The target was small ribosomal subunit protein bS20 from Puia dinghuensis.

Target sequence: MANHKATKKDVRQAEKRRDRNRYYGKTTRNAIRDLRAIKEQKEAGEKMPEVASMIDKLAKKGVIHKNKAANLKSKLARKVNSLAAAK

Starting antibody Fv, with VH and VL each numbered sequentially: VH: QVQLVQSGAEVKKPGASVKVSCKASGYTFDDSAINWVRQATGQGLEWMGGMDLLFDRIGYAQKFQGRVTMTTNTAISTAYMELSSLRSEDTAVYYCVRAEMYDTPGGSADALDPWGQGTLVTVSS VL: QSVLTQPPSASGTPGQRVTISCSGSSSIFRGYDVSWYQQLPGTAPKLLIYSYNNRASGVPDRFSGSKSGTSASLAIGGLQSEDEADYYCAAGDDGFGTDWVFGGGTRLTVL

Predicted complex (target, then binder):
Amino acid sequence: MANHKATKKDVRQAEKRRDRNRYYGKTTRNAIRDLRAIKEQKEAGEKMPEVASMIDKLAKKGVIHKNKAANLKSKLARKVNSLAAAK
Amino acid sequence: QVQLVQSGAEVKKPGASVKVSCKASGYTFDDSAINWVRQATGQGLEWMGGMDLLFDRIGYAQKFQGRVTMTTNTAISTAYMELSSLRSEDTAVYYCVRAEMYDTPGGSADALDPWGQGTLVTVSS
Amino acid sequence: QSVLTQPPSASGTPGQRVTISCSGSSSIFRGYDVSWYQQLPGTAPKLLIYSYNNRASGVPDRFSGSKSGTSASLAIGGLQSEDEADYYCAAGDDGFGTDWVFGGGTRLTVL
Repeated sequence: MANHKATKKDVRQAEKRRDRNRYYGKTTRNAIRDLRAIKEQKEAGEKMPEVASMIDKLAKKGVIHKNKAANLKSKLARKVNSLAAAK
Repeated sequence: QVQLVQSGAEVKKPGASVKVSCKASGYTFDDSAINWVRQATGQGLEWMGGMDLLFDRIGYAQKFQGRVTMTTNTAISTAYMELSSLRSEDTAVYYCVRAEMYDTPGGSADALDPWGQGTLVTVSS
Repeated sequence: QSVLTQPPSASGTPGQRVTISCSGSSSIFRGYDVSWYQQLPGTAPKLLIYSYNNRASGVPDRFSGSKSGTSASLAIGGLQSEDEADYYCAAGDDGFGTDWVFGGGTRLTVL
């Protein structure tokens, strides 16, 4: 392989992007799991905006497609609203 | 309990395709990733690819890129793996396995649990 | 060849302690978690250890794991005949539960 400074820089940049995407993917997944475990509508409703923002951030970074982000937020909103109906 | 149940053994000729199914139960199918791992007789485990259903992302191992297709039918909690242009060296047991996020003292980590029972695919003339 | 390297075999006598190594690149051990799987003859693999040193539910405490630099280890204390199996380390994920790599496996014989 031809040696080169740009090739080494490209590898480091790709690794950094992978590590950052892994971090945000894991933290968002964890936040979604925690939101889904909340039984009280008030508590879930208070947490929902933060989780939605994390999902939107993944879409802005190109980690997930914006259509998936919209679908996921819609599913979560329905779950949160269903807690009030169950009471 | 959490369970993955796979379709039965297959016998195929070289050049054909096989589609193995994996039905999940006991957990929310859309919240996890499903991976496919194969094992030829007397050999090690080989990751083929996986699908994260929460974020709708798919990754294939480079060795199988172009020959493998992974799909799901979420209405029946079932994942599928199709391998085309079969060769005798594709003879193996094919496993589906869930990747799930587990809590750790320092945060969270993924691991492969549970595994399906395996599907023997035999490719012979 | 696997990105994760394990010895192809290991052995011990009942009651002894055996260790199985799993080595790889610094990028794997910096970015990914390592987990360990037991495969008894004729069966599917079973999760033993996740994230280097956390036992899965139902796994006896004689199974333990550790990390050092670019290496992970599985230790089995109080070795029993039913521990005779193949053991695999695996590294994943990409934050999305995909992108896994397995070690080549270690066949443990209980003498």

All structures and changes in binding described here were predicted, not measured.

## Round 1

The edits were VH M101→E/VH S108→G/VL G31→R. VH M101 had rested against target R29, N30 and R33, the VH S108 backbone had hydrogen-bonded to target K26, and VL G31 had grazed target R22.

Together they compromised predicted affinity, so the starting design remained the incumbent. The glutamate paired with target R33 and the arginine with target D19. However, existing salt bridges to target R33 and K26 disappeared, and the arginine sat near positively charged target R18, possibly outweighing those gains.

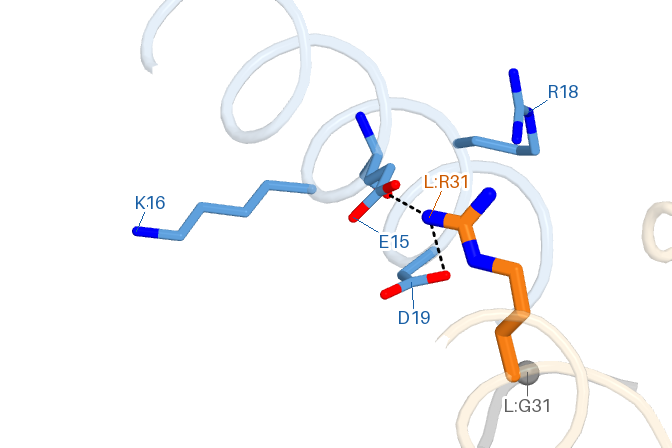
VL G31→R, with the old side chain gray, the new one orange, and target E15, K16, R18 and D19 blue. These views use one predicted model apiece and draw its polar contacts as dashes; the discussion ignores those that don't recur across predictions.

## Round 2

In VH L53→H/VH D110→F, the leucine had only brushed target K68, and the aspartate had no stable contact.

This variant was expected to bind more strongly and became the incumbent. The histidine found no steady partner, but the phenylalanine lay against target K26 and R29, and VH M101 gained contacts. Aromatic packing on the hydrocarbon stems of those basic residues plausibly helped, although neither edit was tested alone.

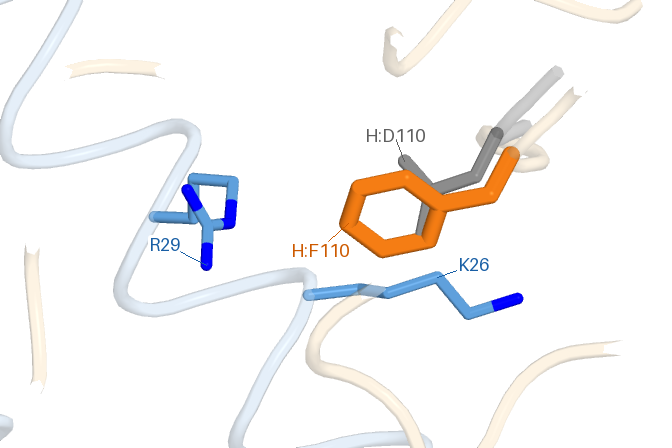
VH D110→F beside target K26 and R29.

## Round 3

Next came VH F55→I/VH S108→T/VL S27→R. VH F55 had nestled among target T28, R29, I32, L58, I64 and L72. VH S108 had hydrogen-bonded to target K26 and N30, while VL S27 had skimmed target E15.

The set was predicted to be highly detrimental to binding and was dropped. The isoleucine reached only target I64, and the arginine paired with target E15 but approached target R18. Losing the ring probably left a largely hydrophobic patch poorly covered.

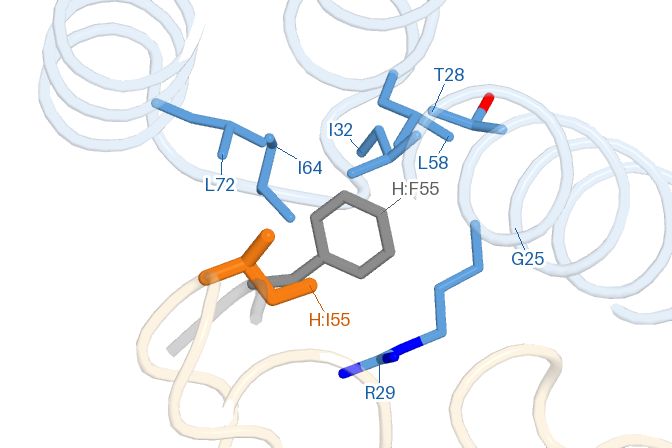
VH F55→I among target R29, I32, L58, I64 and L72.

## Round 4

VH F55→Y/VL S27→Y/VL D94→K replaced that same phenylalanine and two residues in glancing contact with target E15 and R22, respectively.

These edits made the Fv a better predicted binder, and it became the incumbent. VH Y55 still covered target L58 and I64 while hydrogen-bonding to the backbone of target G25 and R29. VL Y27 hydrogen-bonded to target R18, and VL K94 leaned on target R22. Adding a hydroxyl while keeping the ring may have suited VH 55, but the contributions were not separated.

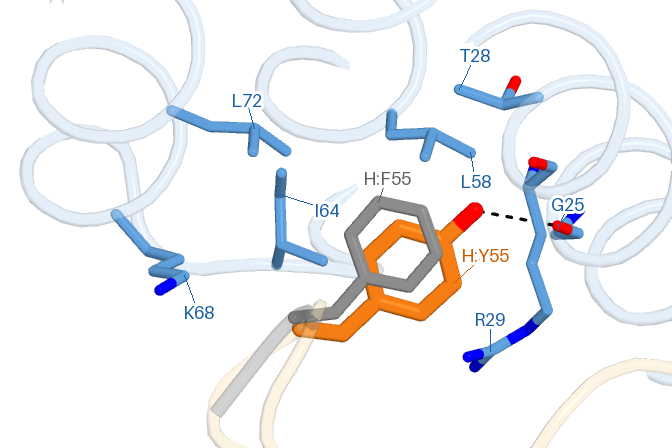
VH F55→Y among target G25, R29, L58 and I64.

## Round 5

In VH S108→T/VL Y27→S, the original serine had hydrogen-bonded to target K26 and N30, and the tyrosine to target R18.

Modelled association was on par with the incumbent, which stayed. Threonine, which also carries a hydroxyl, preserved both of serine's bonds. The bond to target R18 vanished, suggesting it mattered little.

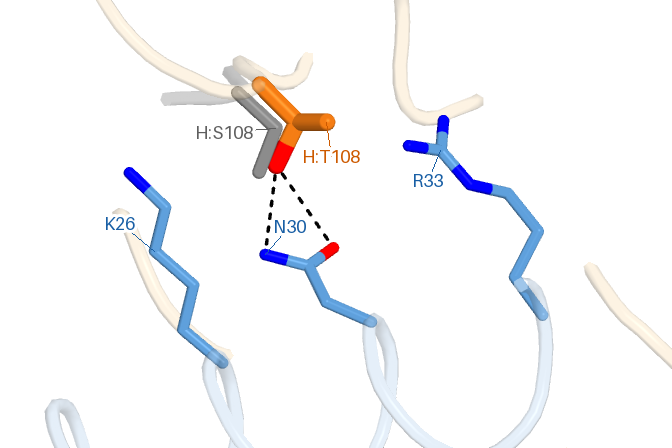
VH S108→T near target K26, N30 and R33.

## Round 6

VH D103→Q/VL D93→Y replaced aspartates that had formed salt bridges with target R33 and R22, respectively.

The pair greatly weakened the computed association and was discarded. The glutamine hardly reached target R33, while the tyrosine lay against target R18 and R22 and hydrogen-bonded to their backbone. Neutral contacts apparently could not replace charge pairing at one or both sites.

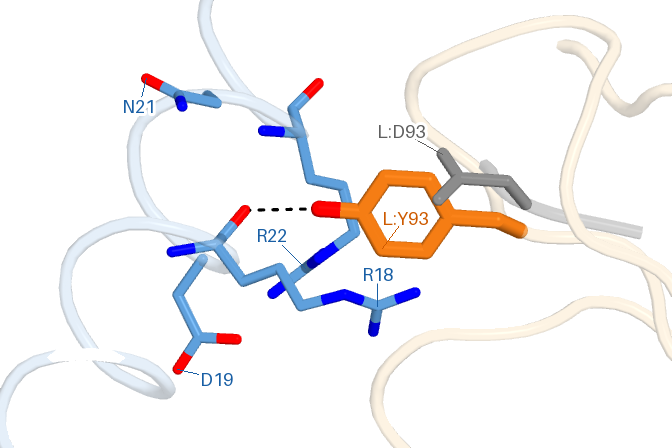
VL D93→Y near target R18, D19, N21 and R22.

## Round 7

The edits were VH T28→P/VH D52→S/VH Y55→R. The threonine had no regular partner, the aspartate had paired with target R29, and the tyrosine had contacted target G25, R29, L58 and I64.

Predicted affinity was severely compromised, and the incumbent stood. No reliable pose emerged, so new contacts could not be assigned. Removing an acid and adding a positive charge near target R29 may have caused repulsion.

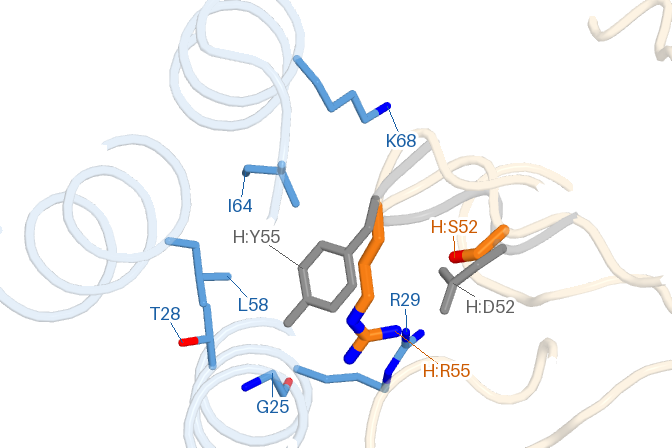
VH Y55→R/VH D52→S overlaid on the incumbent's pose, near target G25, R29, L58 and I64.

## Round 8

In VL Y27→L/VL G95→A, the tyrosine had hydrogen-bonded to target R18, and the glycine had lightly touched target R22, G25, K26 and R29.

The variant was expected to bind about as well as the incumbent and was not adopted. The leucine merely grazed target E15. The alanine fitted against target R22, G25 and K26, with a backbone hydrogen bond to target R29, so there seemed to be room for a methyl group.

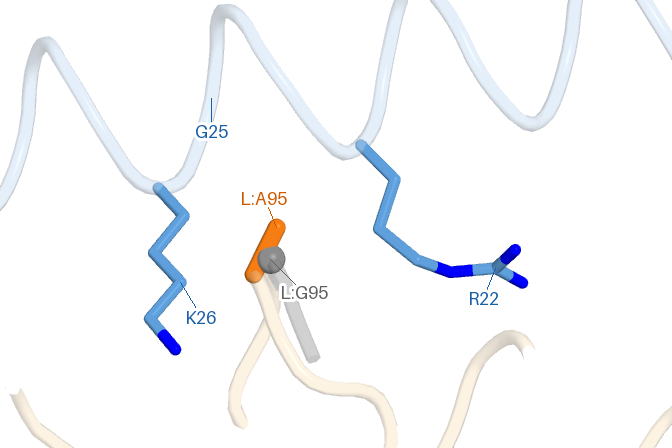
VL G95→A beside target R22, G25 and K26.

## Round 9

VH D31→I/VL G31→L replaced an aspartate paired with target R36 and a glycine whose backbone had bonded to target R22.

The combination was predicted to be very harmful to binding and was dropped. The pose shifted, with the isoleucine against target I32 and the leucine against target E15, while VH L54 lost target I32 and L72. Either original polar contact may have helped position the binder.

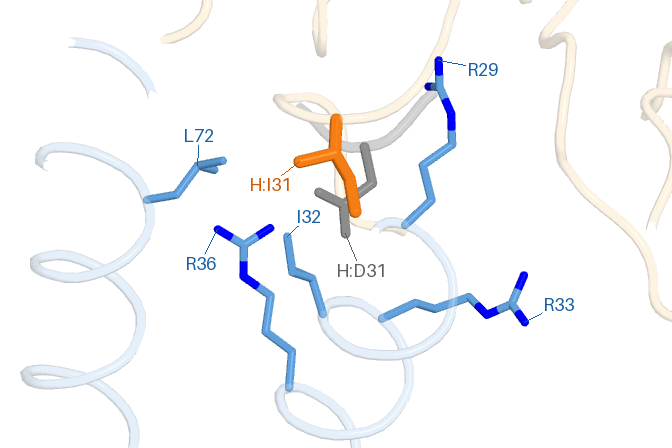
VH D31→I near target R29, I32 and R36, with the old binder overlaid on the new pose.

## Round 10

In VH D30→W/VH S108→G, the aspartate had formed a salt bridge with target K75, and the serine had bonded to target K26 and N30.

These edits made an equivalent predicted binder, leaving the incumbent in place. Tryptophan spread across target R36, L72 and K75, perhaps offsetting the lost bridge. Glycine kept the backbone bond to target K26, and the VH G107 backbone picked up target N30.

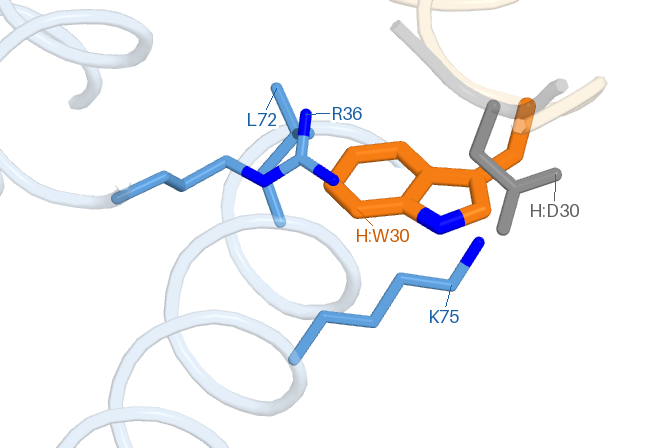
VH D30→W beside target R36, L72 and K75.

## Round 11

VH D30→Q/VH S108→E/VL K94→E changed those same partners of target K75, K26 and N30, plus the lysine resting on target R22.

Predicted association was disfavored relative to the incumbent, which was kept. The glutamine had no steady contact, VH E108 added a salt bridge to target R33, and VL E94 touched target R22 without forming one. Leaving target K75 without replacement packing may have cost something, but the contacts gave no clear explanation.

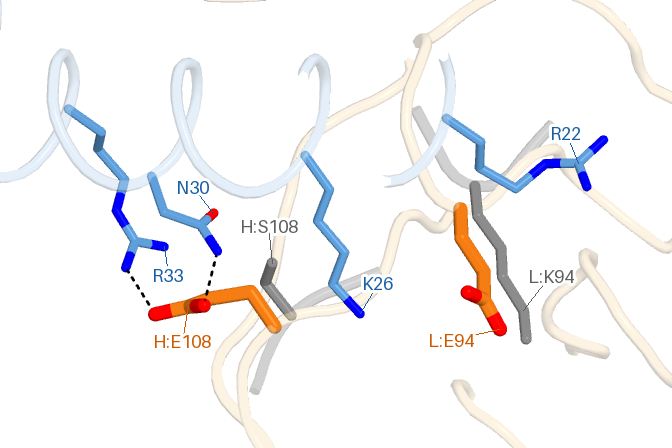
VH S108→E/VL K94→E near target R22, K26, N30 and R33.

## Round 12

Next came VH Y55→F/VH M101→E/VL K94→D. The tyrosine had bonded to the backbone of target G25 and R29, the methionine had touched target R29, and the lysine target R22.

The set sharply weakened modelled association and was discarded. Phenylalanine could not make the hydroxyl's bonds, and VL D94 made only faint contacts. In a shifted pose, VH E101 paired with target R29 while VH D52 lost that bridge. As in round 1, the added acid may have displaced an existing pairing.

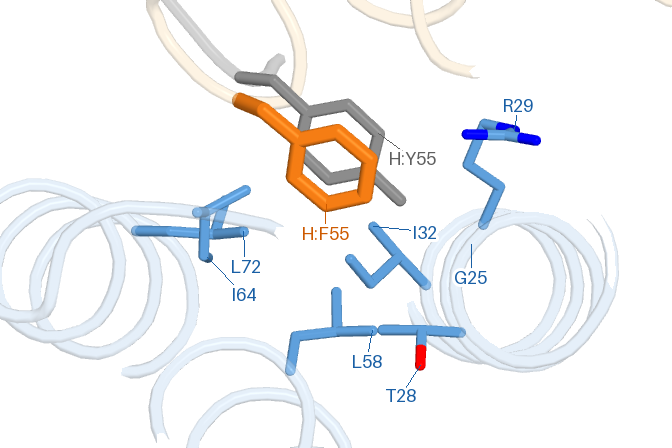
VH Y55→F among target G25, R29, L58, I64 and L72.

## Round 13

In VH Y55→I/VH Y102→T, the first tyrosine had covered target G25, R29, L58 and I64, while the second had just brushed target R33.

Computed affinity was heavily compromised, so the incumbent stayed. The isoleucine touched only target V63, the threonine had no stable partner, and VH L54 lost target I32 and L72. Echoing round 3, a shorter, branched side chain seemed a poor substitute for the ring.

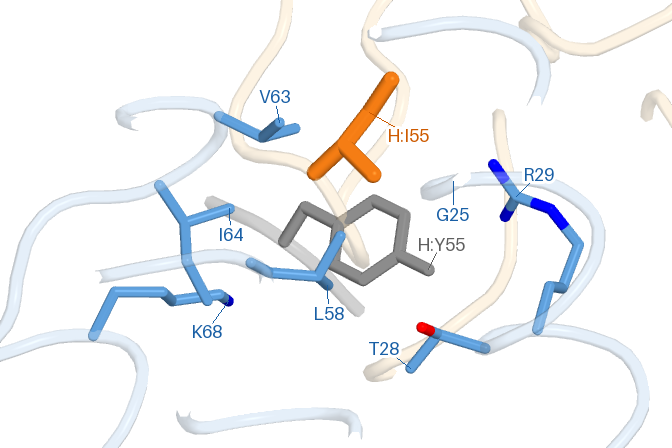
VH Y55→I near target R29, L58, V63 and I64.

## Round 14

The edits were VH Y55→G/VH S108→M/VL G95→Y. The tyrosine had occupied the patch around target L58 and I64, the serine had bonded to target K26 and N30, and the glycine had skimmed the helix around target G25.

This variant was expected to bind far more weakly and was dropped. Its pose was too uncertain to interpret. Emptying the aromatic site and crowding the helix were both plausible causes.

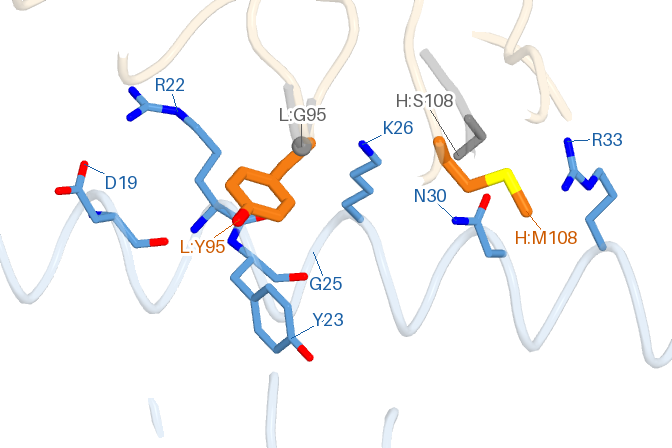
VL G95→Y/VH S108→M overlaid on the incumbent's pose, near target R22, G25, K26 and N30.

## Round 15

In VH L54→M/VL G95→L/VL G97→E, the leucine had sat against target R29, I32 and L72. Both glycines had grazed target R29, with VL G95 also near target R22, G25 and K26.

The edits were predicted to be strongly detrimental to binding and were not kept. Again there was no trustworthy pose. Replacing two glycines might have crowded the interface or distorted CDR-L3, though the methionine could also have contributed.

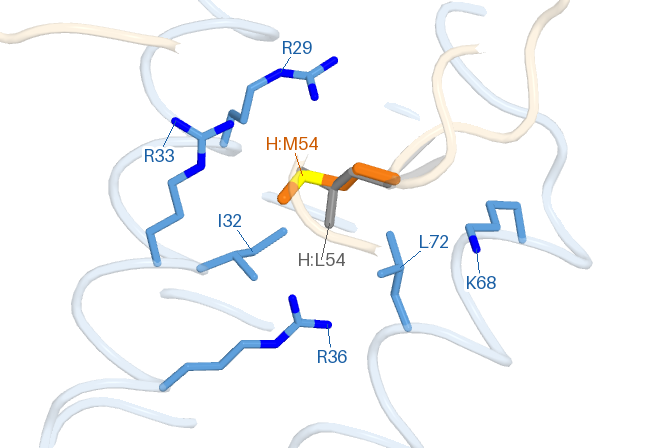
VH L54→M near target R29, I32 and L72.

## Round 16

VH D103→L/VL Y27→K/VL G95→E replaced the aspartate paired with target R33, the tyrosine bonded to target R18, and the glycine beside target G25.

They made the Fv a much poorer predicted binder, and the incumbent stood. The leucine scarcely touched target N30, and the lysine found no partner. The glutamate reached target T28, R29 and L58 in a shifted pose that lacked the bridge to target K75. Lost charge pairing and extra bulk at VL 95 were likely contributors.

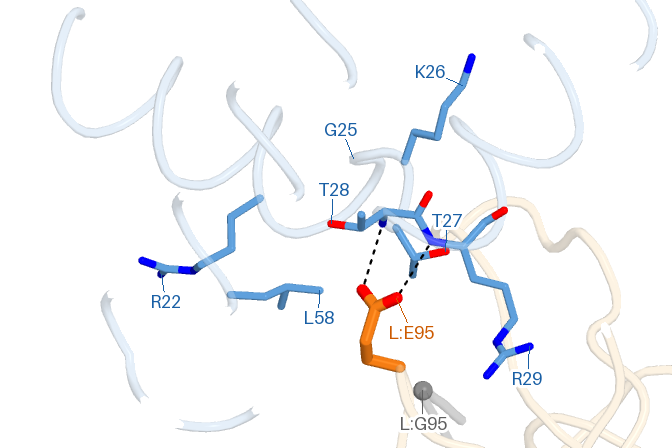
VL G95→E near target G25, T28, R29 and L58.

## What the predictions favor

The best design came from round 4 and carried VH L53→H/VH F55→Y/VH D110→F/VL S27→Y/VL D94→K. It had a confidently modelled interface and was predicted to bind far better than the start.

Final sequence: VH: QVQLVQSGAEVKKPGASVKVSCKASGYTFDDSAINWVRQATGQGLEWMGGMDHLYDRIGYAQKFQGRVTMTTNTAISTAYMELSSLRSEDTAVYYCVRAEMYDTPGGSAFALDPWGQGTLVTVSS VL: QSVLTQPPSASGTPGQRVTISCSGSSYIFRGYDVSWYQQLPGTAPKLLIYSYNNRASGVPDRFSGSKSGTSASLAIGGLQSEDEADYYCAAGDKGFGTDWVFGGGTRLTVL

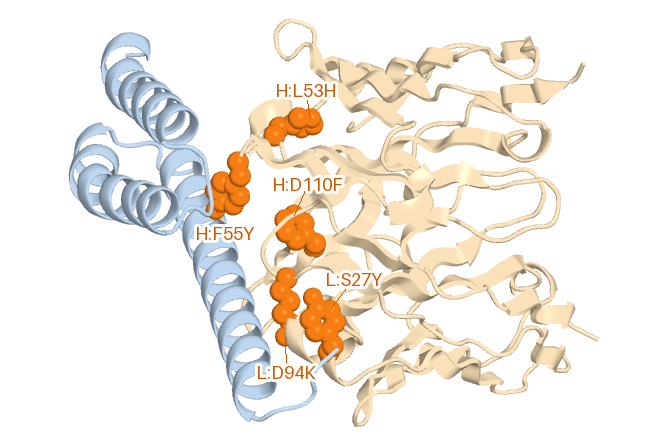
The final complex, with the target pale blue, the binder pale orange and side chains changed from the start as orange spheres.

The predictions favor an aromatic ring at VH 55, tyrosine in the best design, over target L58 and I64. Hydrophobic side chains support it: VH L54 on target I32 and L72, VH M101 and VH F110 on target R29, and VL F96 on target G25 and V63.

They also favor well-placed acids facing this basic surface, with VH D31, VH D52, VH D103 and VL D93 meeting target R36, R29, R33 and R22, respectively. Small residues appear best at VL 31 and VL 95, whereas VH 30, VH 108 and VL 27 tolerated some variation.

Because edits always came in groups, these preferences are inferences. They argue against removing the VH 55 ring, neutralizing those four aspartates, enlarging VL 95 beyond alanine, or adding acids that compete for arginines already paired.